# Shaping a nanobody to a glyoxalase surface

This site on a glyoxalase from Alphaproteobacteria poses a problem of mixed chemistry. Aromatic rings lie among acidic and basic side chains and exposed backbone, so a binder must cover greasy patches while finding partners for the polar groups beside them.

Target sequence: MLGTIDTIRLFVFDLKKSIPFYTDVLGNEPAFQDEDCAIFQSGTVKLMLERVLPDDADEEEMVGRFTGISFAVQDIRKAFAELQARKVQFDGRPEIQPWGGALAHFFDPDGNVLTLVQYPTPD

Starting nanobody: QVQLVETGGGLVQAGGSLRLSCAASGNISSVQRMGWYRQAPGKQRELVAAISIADYTYYADSVQGRFTISRDNAKNAVYLQMNSLTPEDTAVYFCNALKFDSGGGFTDYRYWGQGTQVTVSS

Predicted complex (target, then binder):
């Protein structure tokens, strides 16, 4: 019935600010961009930055939210330090979770919240 | 729990200027965005200007070039400098903060001030 997850949409006010940020933290240029969107390939999933006008009373509230997007890392403390050195702002330092992994939350230029996740190492 | 207090509203002649201030207090860590909204009678509340956690600024087209949002982190305050005012700018102006709270189940909270009236006479 459903296929695979194809695209995750992330809403931003200004692609000129957002594209350099995501290019830097993802390590890749957009695969596609125009005046309204930019698409980064992340494995088999597309991360699509979609421009929203501040004047749009219904859509502006979609910018600067907790997105629920998590990026897996092998060493969350190292990733945290590297991103901090790039001036990425975090909600706090990495914290161990009850399920054994670790999370750290960071902000993009618009205040969207994304997450680093480190899973417990399998034996 | 963030408290926001607006000041600086009032009556001004068309072409004049006002500066609004919003003082934030309480737990103000991880505020993703602060902004000014306005609501005229019978109209929807609309975003006027915003400043992100990264200090990027955004403006509605109707105020671009006339209004400037700024932040003073030492005072936990956000300002809206409003120049070249017209009667169409008459509204109640609200300060807003969007705050992330990871301890409460990874939720975003919106906090609002009480509003300050701006009236621009022709």
């Amino acid at each position: 019935m459903l296929g695979t997850i194809d695209t995750i949409r992330l809403f931003v006010f200004d692609l000129k600010k957002s594209i350099p940020f995501y290019t830097d933290v993802l390590g890749n240029e957009p695969a596609f961009q125009d005046e309204d969107c930019a698409i980064f390939q992340s494995g088999t999933v597309k991360l699509m930055l979609e421009r929203v006008l501040p004047d749009d009373a219904d859509e502006e509230e979609m910018v600067g939210r907790f997105t629920g997007i998590s990026f897996a890392v092998q060493d969350i403390r190292k990733a945290f330090a590297e991103l901090q050195a790039r001036k990425v702002q975090f909600d706090g330092r990495p914290e161990i979770q009850p399920w054994g992994g670790a999370l750290a939350h960071f902000f993009d230029p618009d205040g969207n919240v994304l997450t680093l996740v480190q899973y417990p190492t399998p034996d | 729990q963030v408290q926001l207090v607006e000041t600086g509203g009032g009556l001004v002649q068309a072409g004049g200027s006002l500066r609004l201030s919003c003082a934030a207090s309480g737990n103000i860590s991880s505020v993703q965005r602060m902004g000014w909204y306005r609501q005229a009678p019978g109209k929807q509340r609309e975003l006027v200007a915003a400043i992100s956690i990264a200090d990027y600024t955004y403006y509605a087209d109707s105020v671009q070039g006339r209004f400037t949002i700024s932040r003073d982190n030492a005072k936990n305050a956000v300002y809206l400098q409003m120049n070249s005012l017209t009667p169409e700018d008459t509204a109640v102006y609200f300060c807003n903060a969007l705050k992330f709270d990871s301890g409460g189940g990874f939720t975003d909270y919106r906090y609002w001030g009480q509003g300050t009236q701006v009236t621009v006479s022709s």

All structures and binding outcomes here come from computation, not experiment. Numbering runs sequentially along each chain, rather than by an antibody scheme.

At the start, the nanobody's CDR1 and CDR2 loops lie against target F107 and the P109–G111 stretch. CDR3 covers target F66 and H105, while binder R33 and Y37 engage target E60. Each variant carries replacements in the nanobody and is compared with the working design, the best so far.

## I53L

Q: Could I53L weaken the interaction with the target?

A: Yes, it likely weakens it. In CDR2, I53 packs against target F107, and its backbone hydrogen-bonds to target Q89. Leucine holds no stable contact, and neighbouring binder S52 loses its bond to the target P109 backbone. Despite new contacts elsewhere, moving the side-chain branch outward seems to spoil the fit. I53 stays.

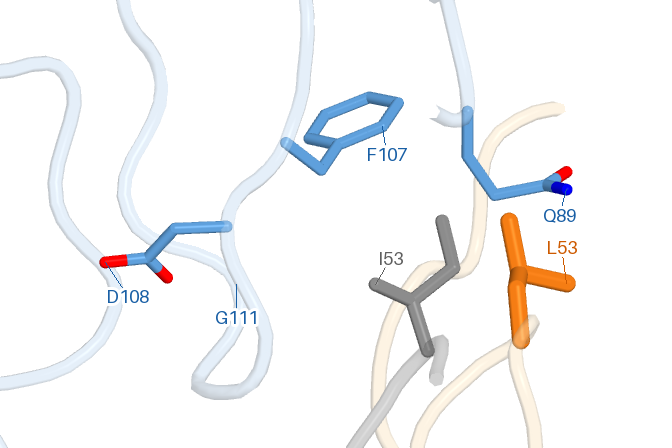
I53L near target Q89 and F107, with the old side chain gray, the new one orange and target residues blue. Dashes in these pictures mark polar contacts in a single prediction; a bond that most other predictions lack is treated as absent in the text.

## Y58I+F106M

Q: Summarise the binding consequence of Y58I+F106M.

A: Reduced binding is predicted. In CDR2, Y58 rests on target F13 and hydrogen-bonds to target D110. Isoleucine touches F13 and P54 but has no hydroxyl for that bond. In CDR3, methionine preserves the packing of F106 against target F66 and H105. Binder Q32 also loses its bonds to the target backbone. Tyrosine's removal is the likelier cause, though it is not isolated, and neither replacement is kept.

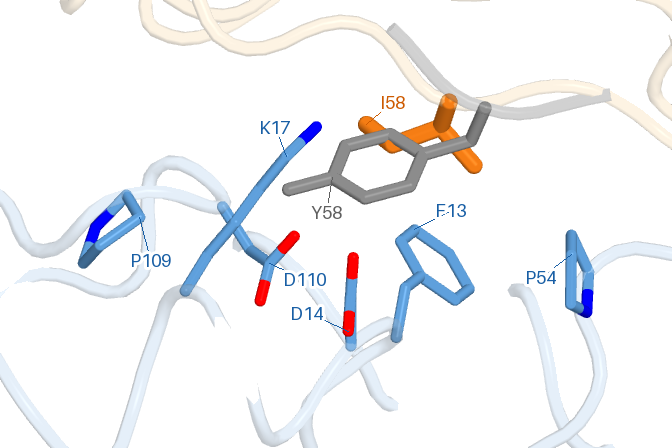
Y58I beside target F13, P54 and D110.

## R110D

Q: What's the likely effect of R110D?

A: Likely a gain in binding. Binder R110, in CDR3, merely leans on target E61, whereas aspartate forms a salt bridge with target R65. Binder L98 now touches R65 too. Reversing the charge probably helps by turning a like-charged neighbour into a partner. R110D enters the working design.

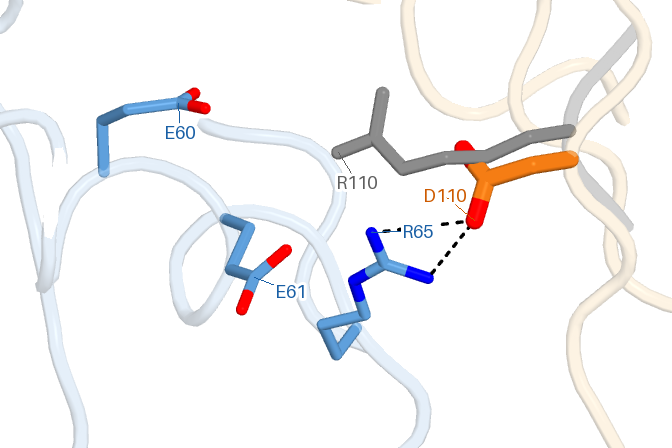
R110D with target E60, E61 and R65.

## Q32N+S52A

Q: Could Q32N+S52A weaken the interaction?

A: Unlikely; it should strengthen it. In CDR1, the shorter asparagine keeps glutamine's hydrogen bonds to the target G64 and G111 backbone, while giving up target V113. In CDR2, alanine still touches target D110 but loses serine's bond to the P109 backbone. Binder L47 gains packing on target F13, and binder I53 trades its bond to target Q89 for packing. Smaller side chains may seat the loops better, but the credit cannot be divided. Both are carried forward.

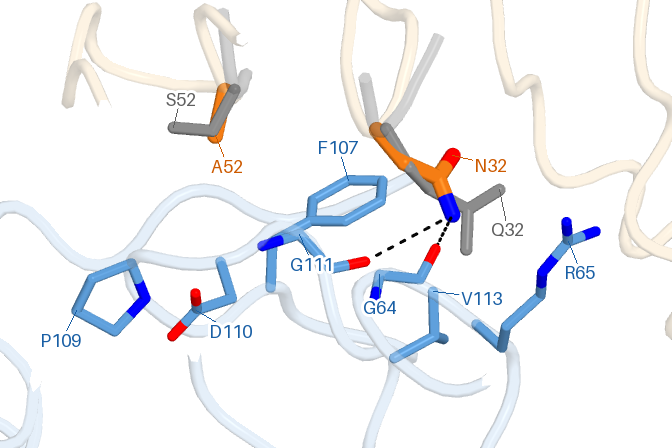
Q32N and S52A near target G64, F107, P109, D110 and G111.

## Y58T+D108N

Q: How is binding expected to respond to Y58T+D108N?

A: It should fall. Binder Y58 now spans target F13, D14, K17 and D110 and bonds to the P109 backbone; threonine reaches only F13. In CDR3, asparagine retains the bond from binder D108 to the target F66 backbone, but loses packing on F66 and the negative charge beside target R65. Either replacement could be costly, and both are dropped.

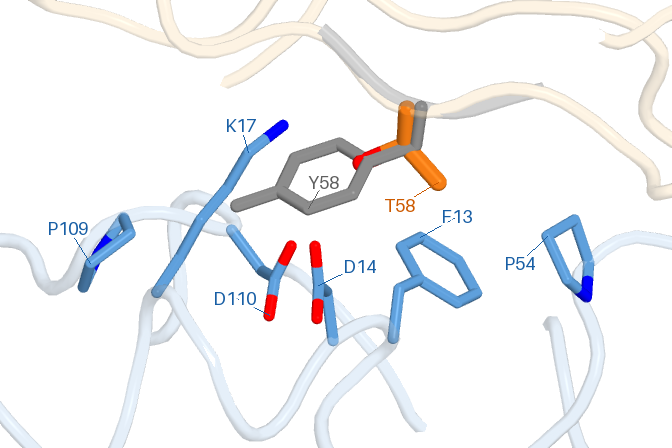
Y58T with target F13, D14, K17, P109 and D110.

## F100Y+D110Y

Q: What's the likely effect of F100Y+D110Y?

A: Likely a large loss in binding. In CDR3, F100 nestles among target F66, D91, H105 and V113. Tyrosine adds a hydrogen bond to D91 but exchanges H105 for F107. At binder position 110, tyrosine bonds to the target E61 backbone and gives up the salt bridge with R65, which binder D108 takes over. The new bonds apparently cannot make up for the disturbed arrangement, and the pair is discarded.

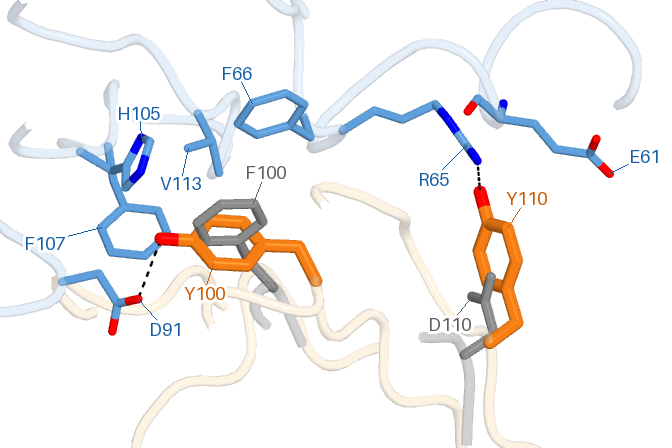
F100Y and D110Y among target E61, R65, F66, D91 and H105.

## F100L

Q: Could F100L weaken the interaction?

A: Yes, it likely weakens it greatly. Leucine still touches target F66, D91 and V113 but misses H105, and no other contact changes. This lone replacement suggests that hydrophobicity is not enough: the spot seems to need the reach and flat face of phenylalanine. F100 stays.

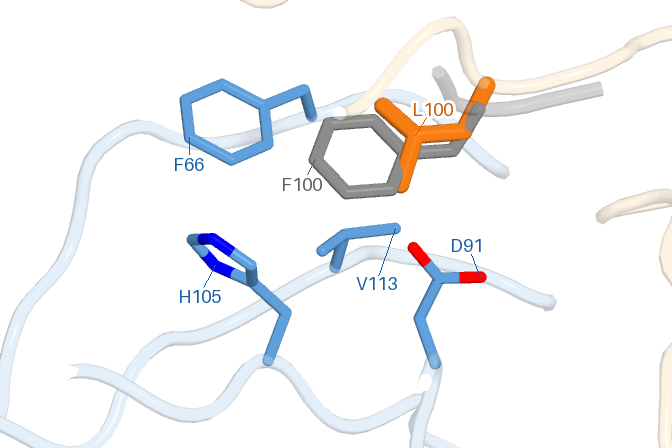
F100L against target F66, D91, H105 and V113.

## Y56R+F106H

Q: Summarise the binding consequence of Y56R+F106H.

A: Reduced binding is expected. In CDR2, arginine touches target K17 and P109 as tyrosine does, but brings a positive charge up to the lysine. Binder T57 also loses its backbone bond to K17. Histidine at binder position 106 maintains the packing on target F66 and H105 and adds a hydrogen bond to H105. Charge repulsion is a plausible but unproven explanation, and neither replacement is retained.

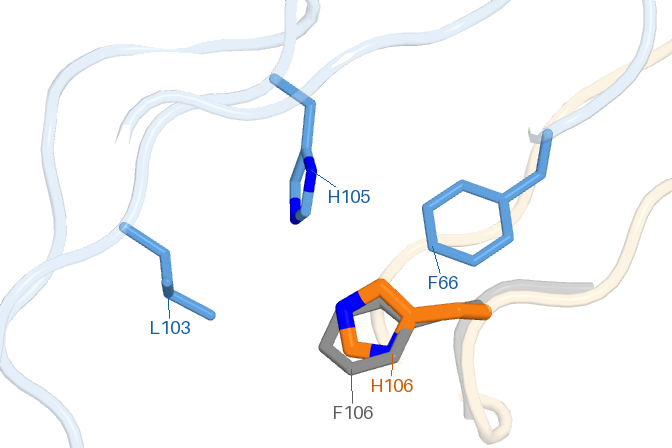
F106H near target F66, L103 and H105.

## F106P

Q: What's the likely effect of F106P?

A: Likely no real change in binding. Proline stays against target F66 and lets go of H105. Losing that same histidine contact accompanies a steep drop at binder position 100, so the ring at 106 appears far more dispensable. The working design is unchanged.

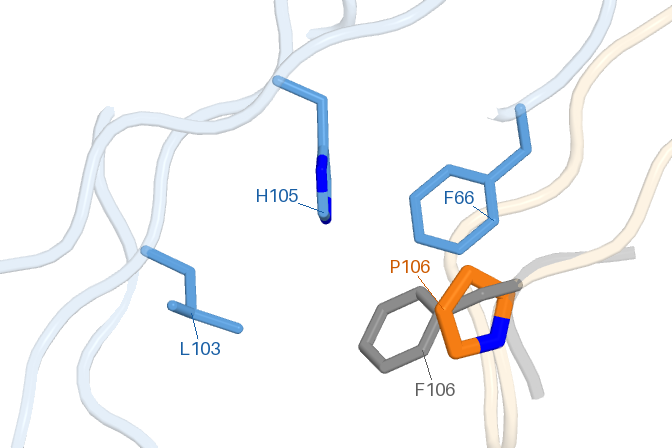
F106P beside target F66 and H105.

## F100S+F106W

Q: Could F100S+F106W weaken the interaction?

A: Yes, it probably does. Serine only grazes target F66 and V113, vacating most of the space F100 fills, and binder D108 loses its packing on F66. Tryptophan covers target F66 and H105 and extends to V113. It may partly substitute for the missing ring, which would explain a milder drop than with F100L. The pair is set aside.

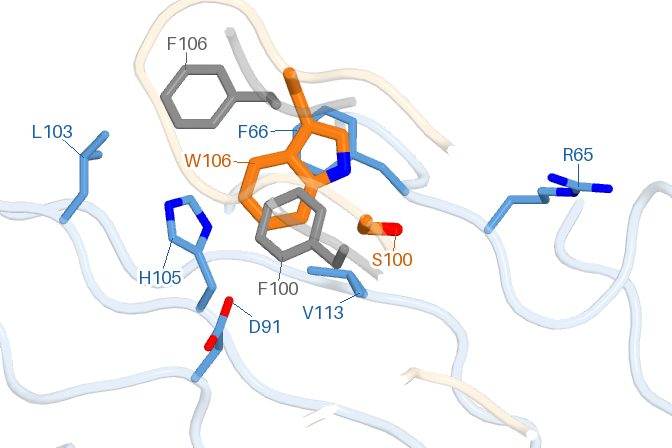
F100S and F106W with target F66, D91, H105 and V113.

## L98I+F106G

Q: What binding consequence is predicted for L98I+F106G?

A: Enhanced binding. In CDR3, isoleucine keeps leucine's contact with target R65 but leaves G64. Glycine hardly meets target F66, and binder S102 loses its bond to target D91. These thinner contacts do not explain the gain. Glycine might let the loop relax, or isoleucine might steady the strand leading into it. Both join the working design.

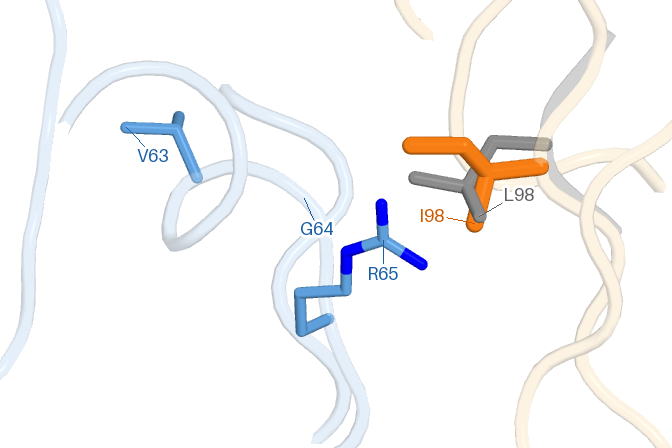
L98I near target V63, G64 and R65.

## N32E+D110W

Q: What's the likely effect of N32E+D110W?

A: Likely a large loss in binding, with no reliable model of the complex. Binder N32 bonds to the target G64 and G111 backbone; glutamate is longer, charged and unable to donate hydrogen bonds. Tryptophan removes the acid that pairs with target R65. Either could be disruptive, but the new contacts are unknown. Neither is kept.

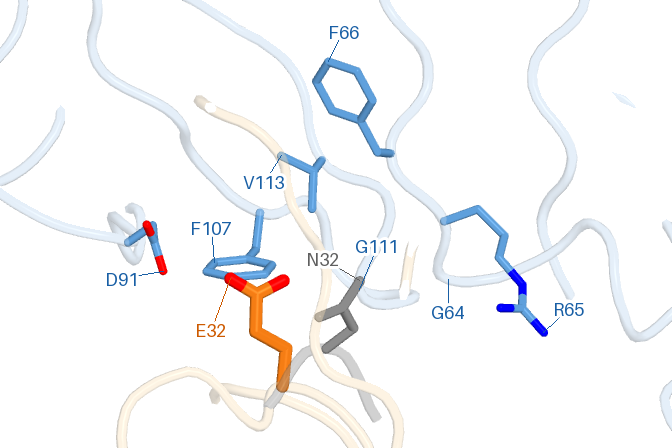
N32E laid onto the working design's pose, near target G64, F107 and G111.

## A52F

Q: Could A52F weaken the interaction?

A: Yes, a sharp weakening is predicted. Phenylalanine keeps alanine's contact with target D110 and reaches target F13. However, binder R33 loses F13, binder I53 loses target Q89, and binder T57 loses its bond to target K17. The ring seems to crowd out its neighbours, so A52 stays.

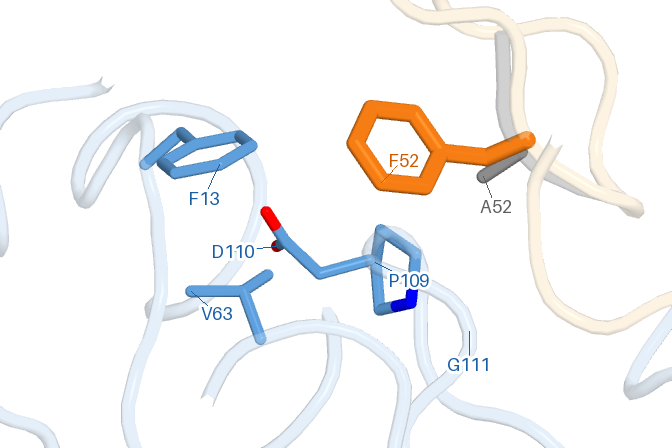
A52F beside target F13, P109 and D110.

## Y58T+D108N with I98 and G106

Q: Summarise the binding consequence of Y58T+D108N in the updated working design.

A: Reduced binding is predicted. This time asparagine preserves the contacts of binder D108 with target R65 and F66. Threonine touches target F13 and P54 but forfeits D14, K17, P109 and D110. That points toward the missing tyrosine, although the lost charge may also matter. Both are dropped.

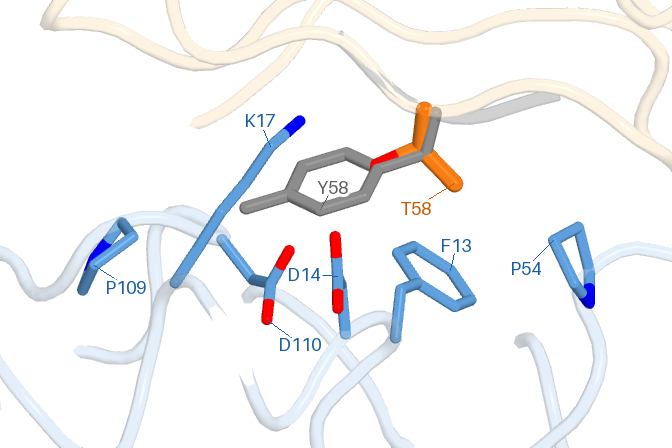
Y58T among target F13, D14, K17, P54 and D110.

## R33M+A52H

Q: What's the likely effect of R33M+A52H?

A: Likely a severe loss in binding, and no dependable pose emerges. In CDR1, R33 lies on target F13, forms a salt bridge with E60 and bonds to the V63 backbone. Methionine can supply neither polar interaction, while histidine adds bulk where phenylalanine seems not to fit. Their separate effects are unknown, and the pair is discarded.

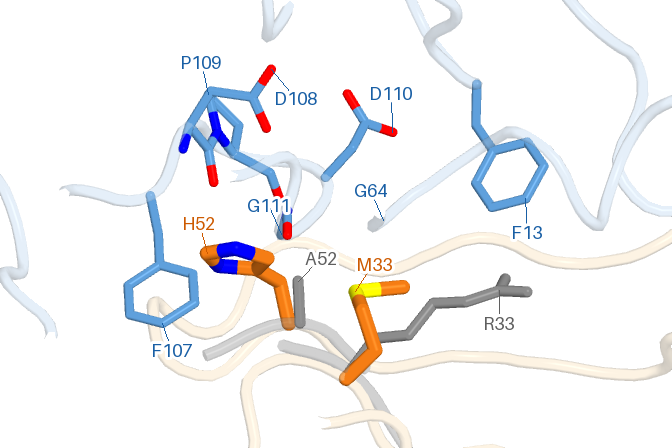
R33M and A52H laid onto the working design's pose, near target F13, P109 and D110.

## D108H

Q: Could D108H weaken the interaction?

A: Yes, it likely weakens it substantially. Histidine touches and hydrogen-bonds to target R65, but loses both aspartate's packing on target F66 and its bond to that residue's backbone. Asparagine retains this bond in its variants, suggesting that a compact polar group suits the spot better than a ring. Binder D108 stays.

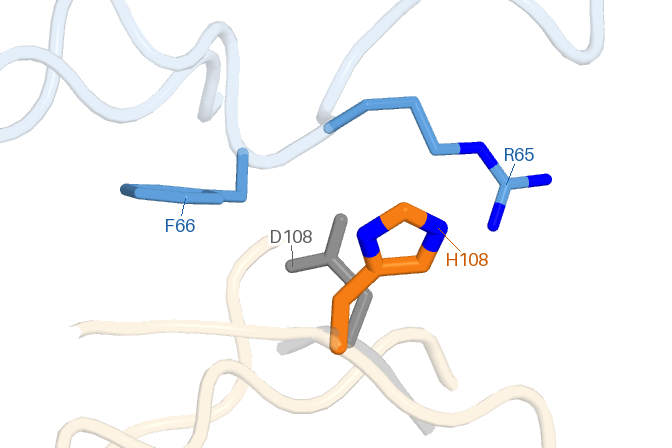
D108H with target R65 and F66.

## Y58I+D108T

Q: How is binding expected to respond to Y58I+D108T?

A: It should fall. Isoleucine touches target F13 and P54 in place of tyrosine's wider spread, and binder T57 loses its bond to target K17. Threonine keeps the bond to the target F66 backbone and the contact with R65, but not the packing on F66. Every variant lacking Y58 is predicted to bind less well, though each carries a second replacement. Neither is adopted.

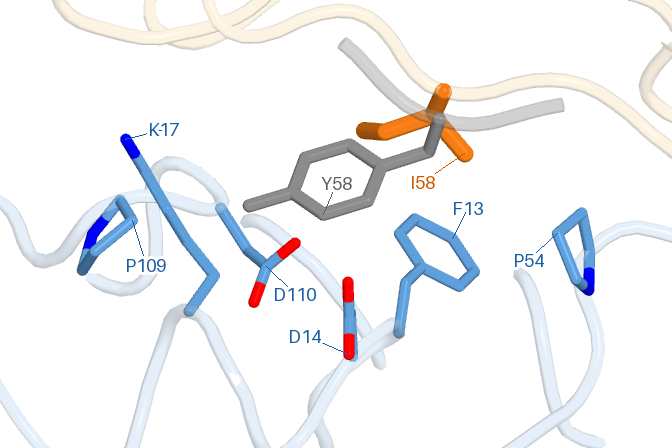
Y58I near target F13, K17, P54 and D110.

## What this target wants

The best design overall carries Q32N+S52A+L98I+F106G+R110D. It has a confidently modelled interface and is predicted to bind far better than the starting nanobody.

Final nanobody: QVQLVETGGGLVQAGGSLRLSCAASGNISSVNRMGWYRQAPGKQRELVAAIAIADYTYYADSVQGRFTISRDNAKNAVYLQMNSLTPEDTAVYFCNAIKFDSGGGGTDYDYWGQGTQVTVSS

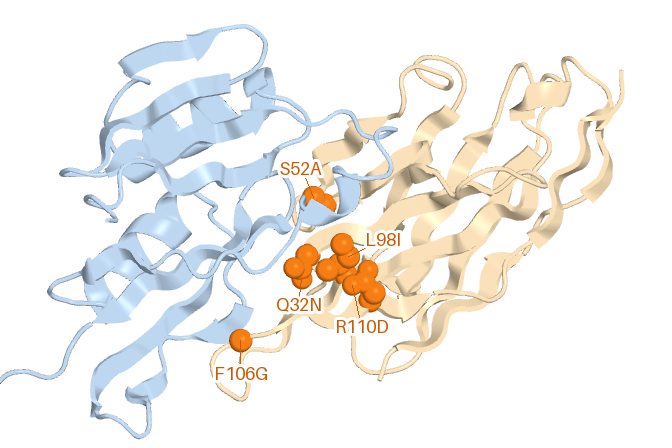
The final complex, with the target pale blue, the binder pale orange and side chains that differ from the start as orange spheres.

In CDR3, the predictions favor phenylalanine at 100, reaching target H105, a compact aspartate at 108 for the target F66 backbone, and an acid at 110 facing target R65. Position 106 needs no ring, and glycine serves there alongside I98.

In CDR2, they favor a small residue at 52, isoleucine at 53 against target F107, and probably tyrosines at 56 and 58 around target K17 and P109. In CDR1, a short amide at 32 suits the exposed target backbone. Binder R33 and framework Y37 engage target E60, although neither is tested alone.

The predictions argue against bulk at binder positions 52 and 108, leucine at 53 or 100, and, less certainly, a positive charge beside target K17 or aromatic residues at binder 110. They favor side chains that fit without displacing their neighbours over those that simply add a contact.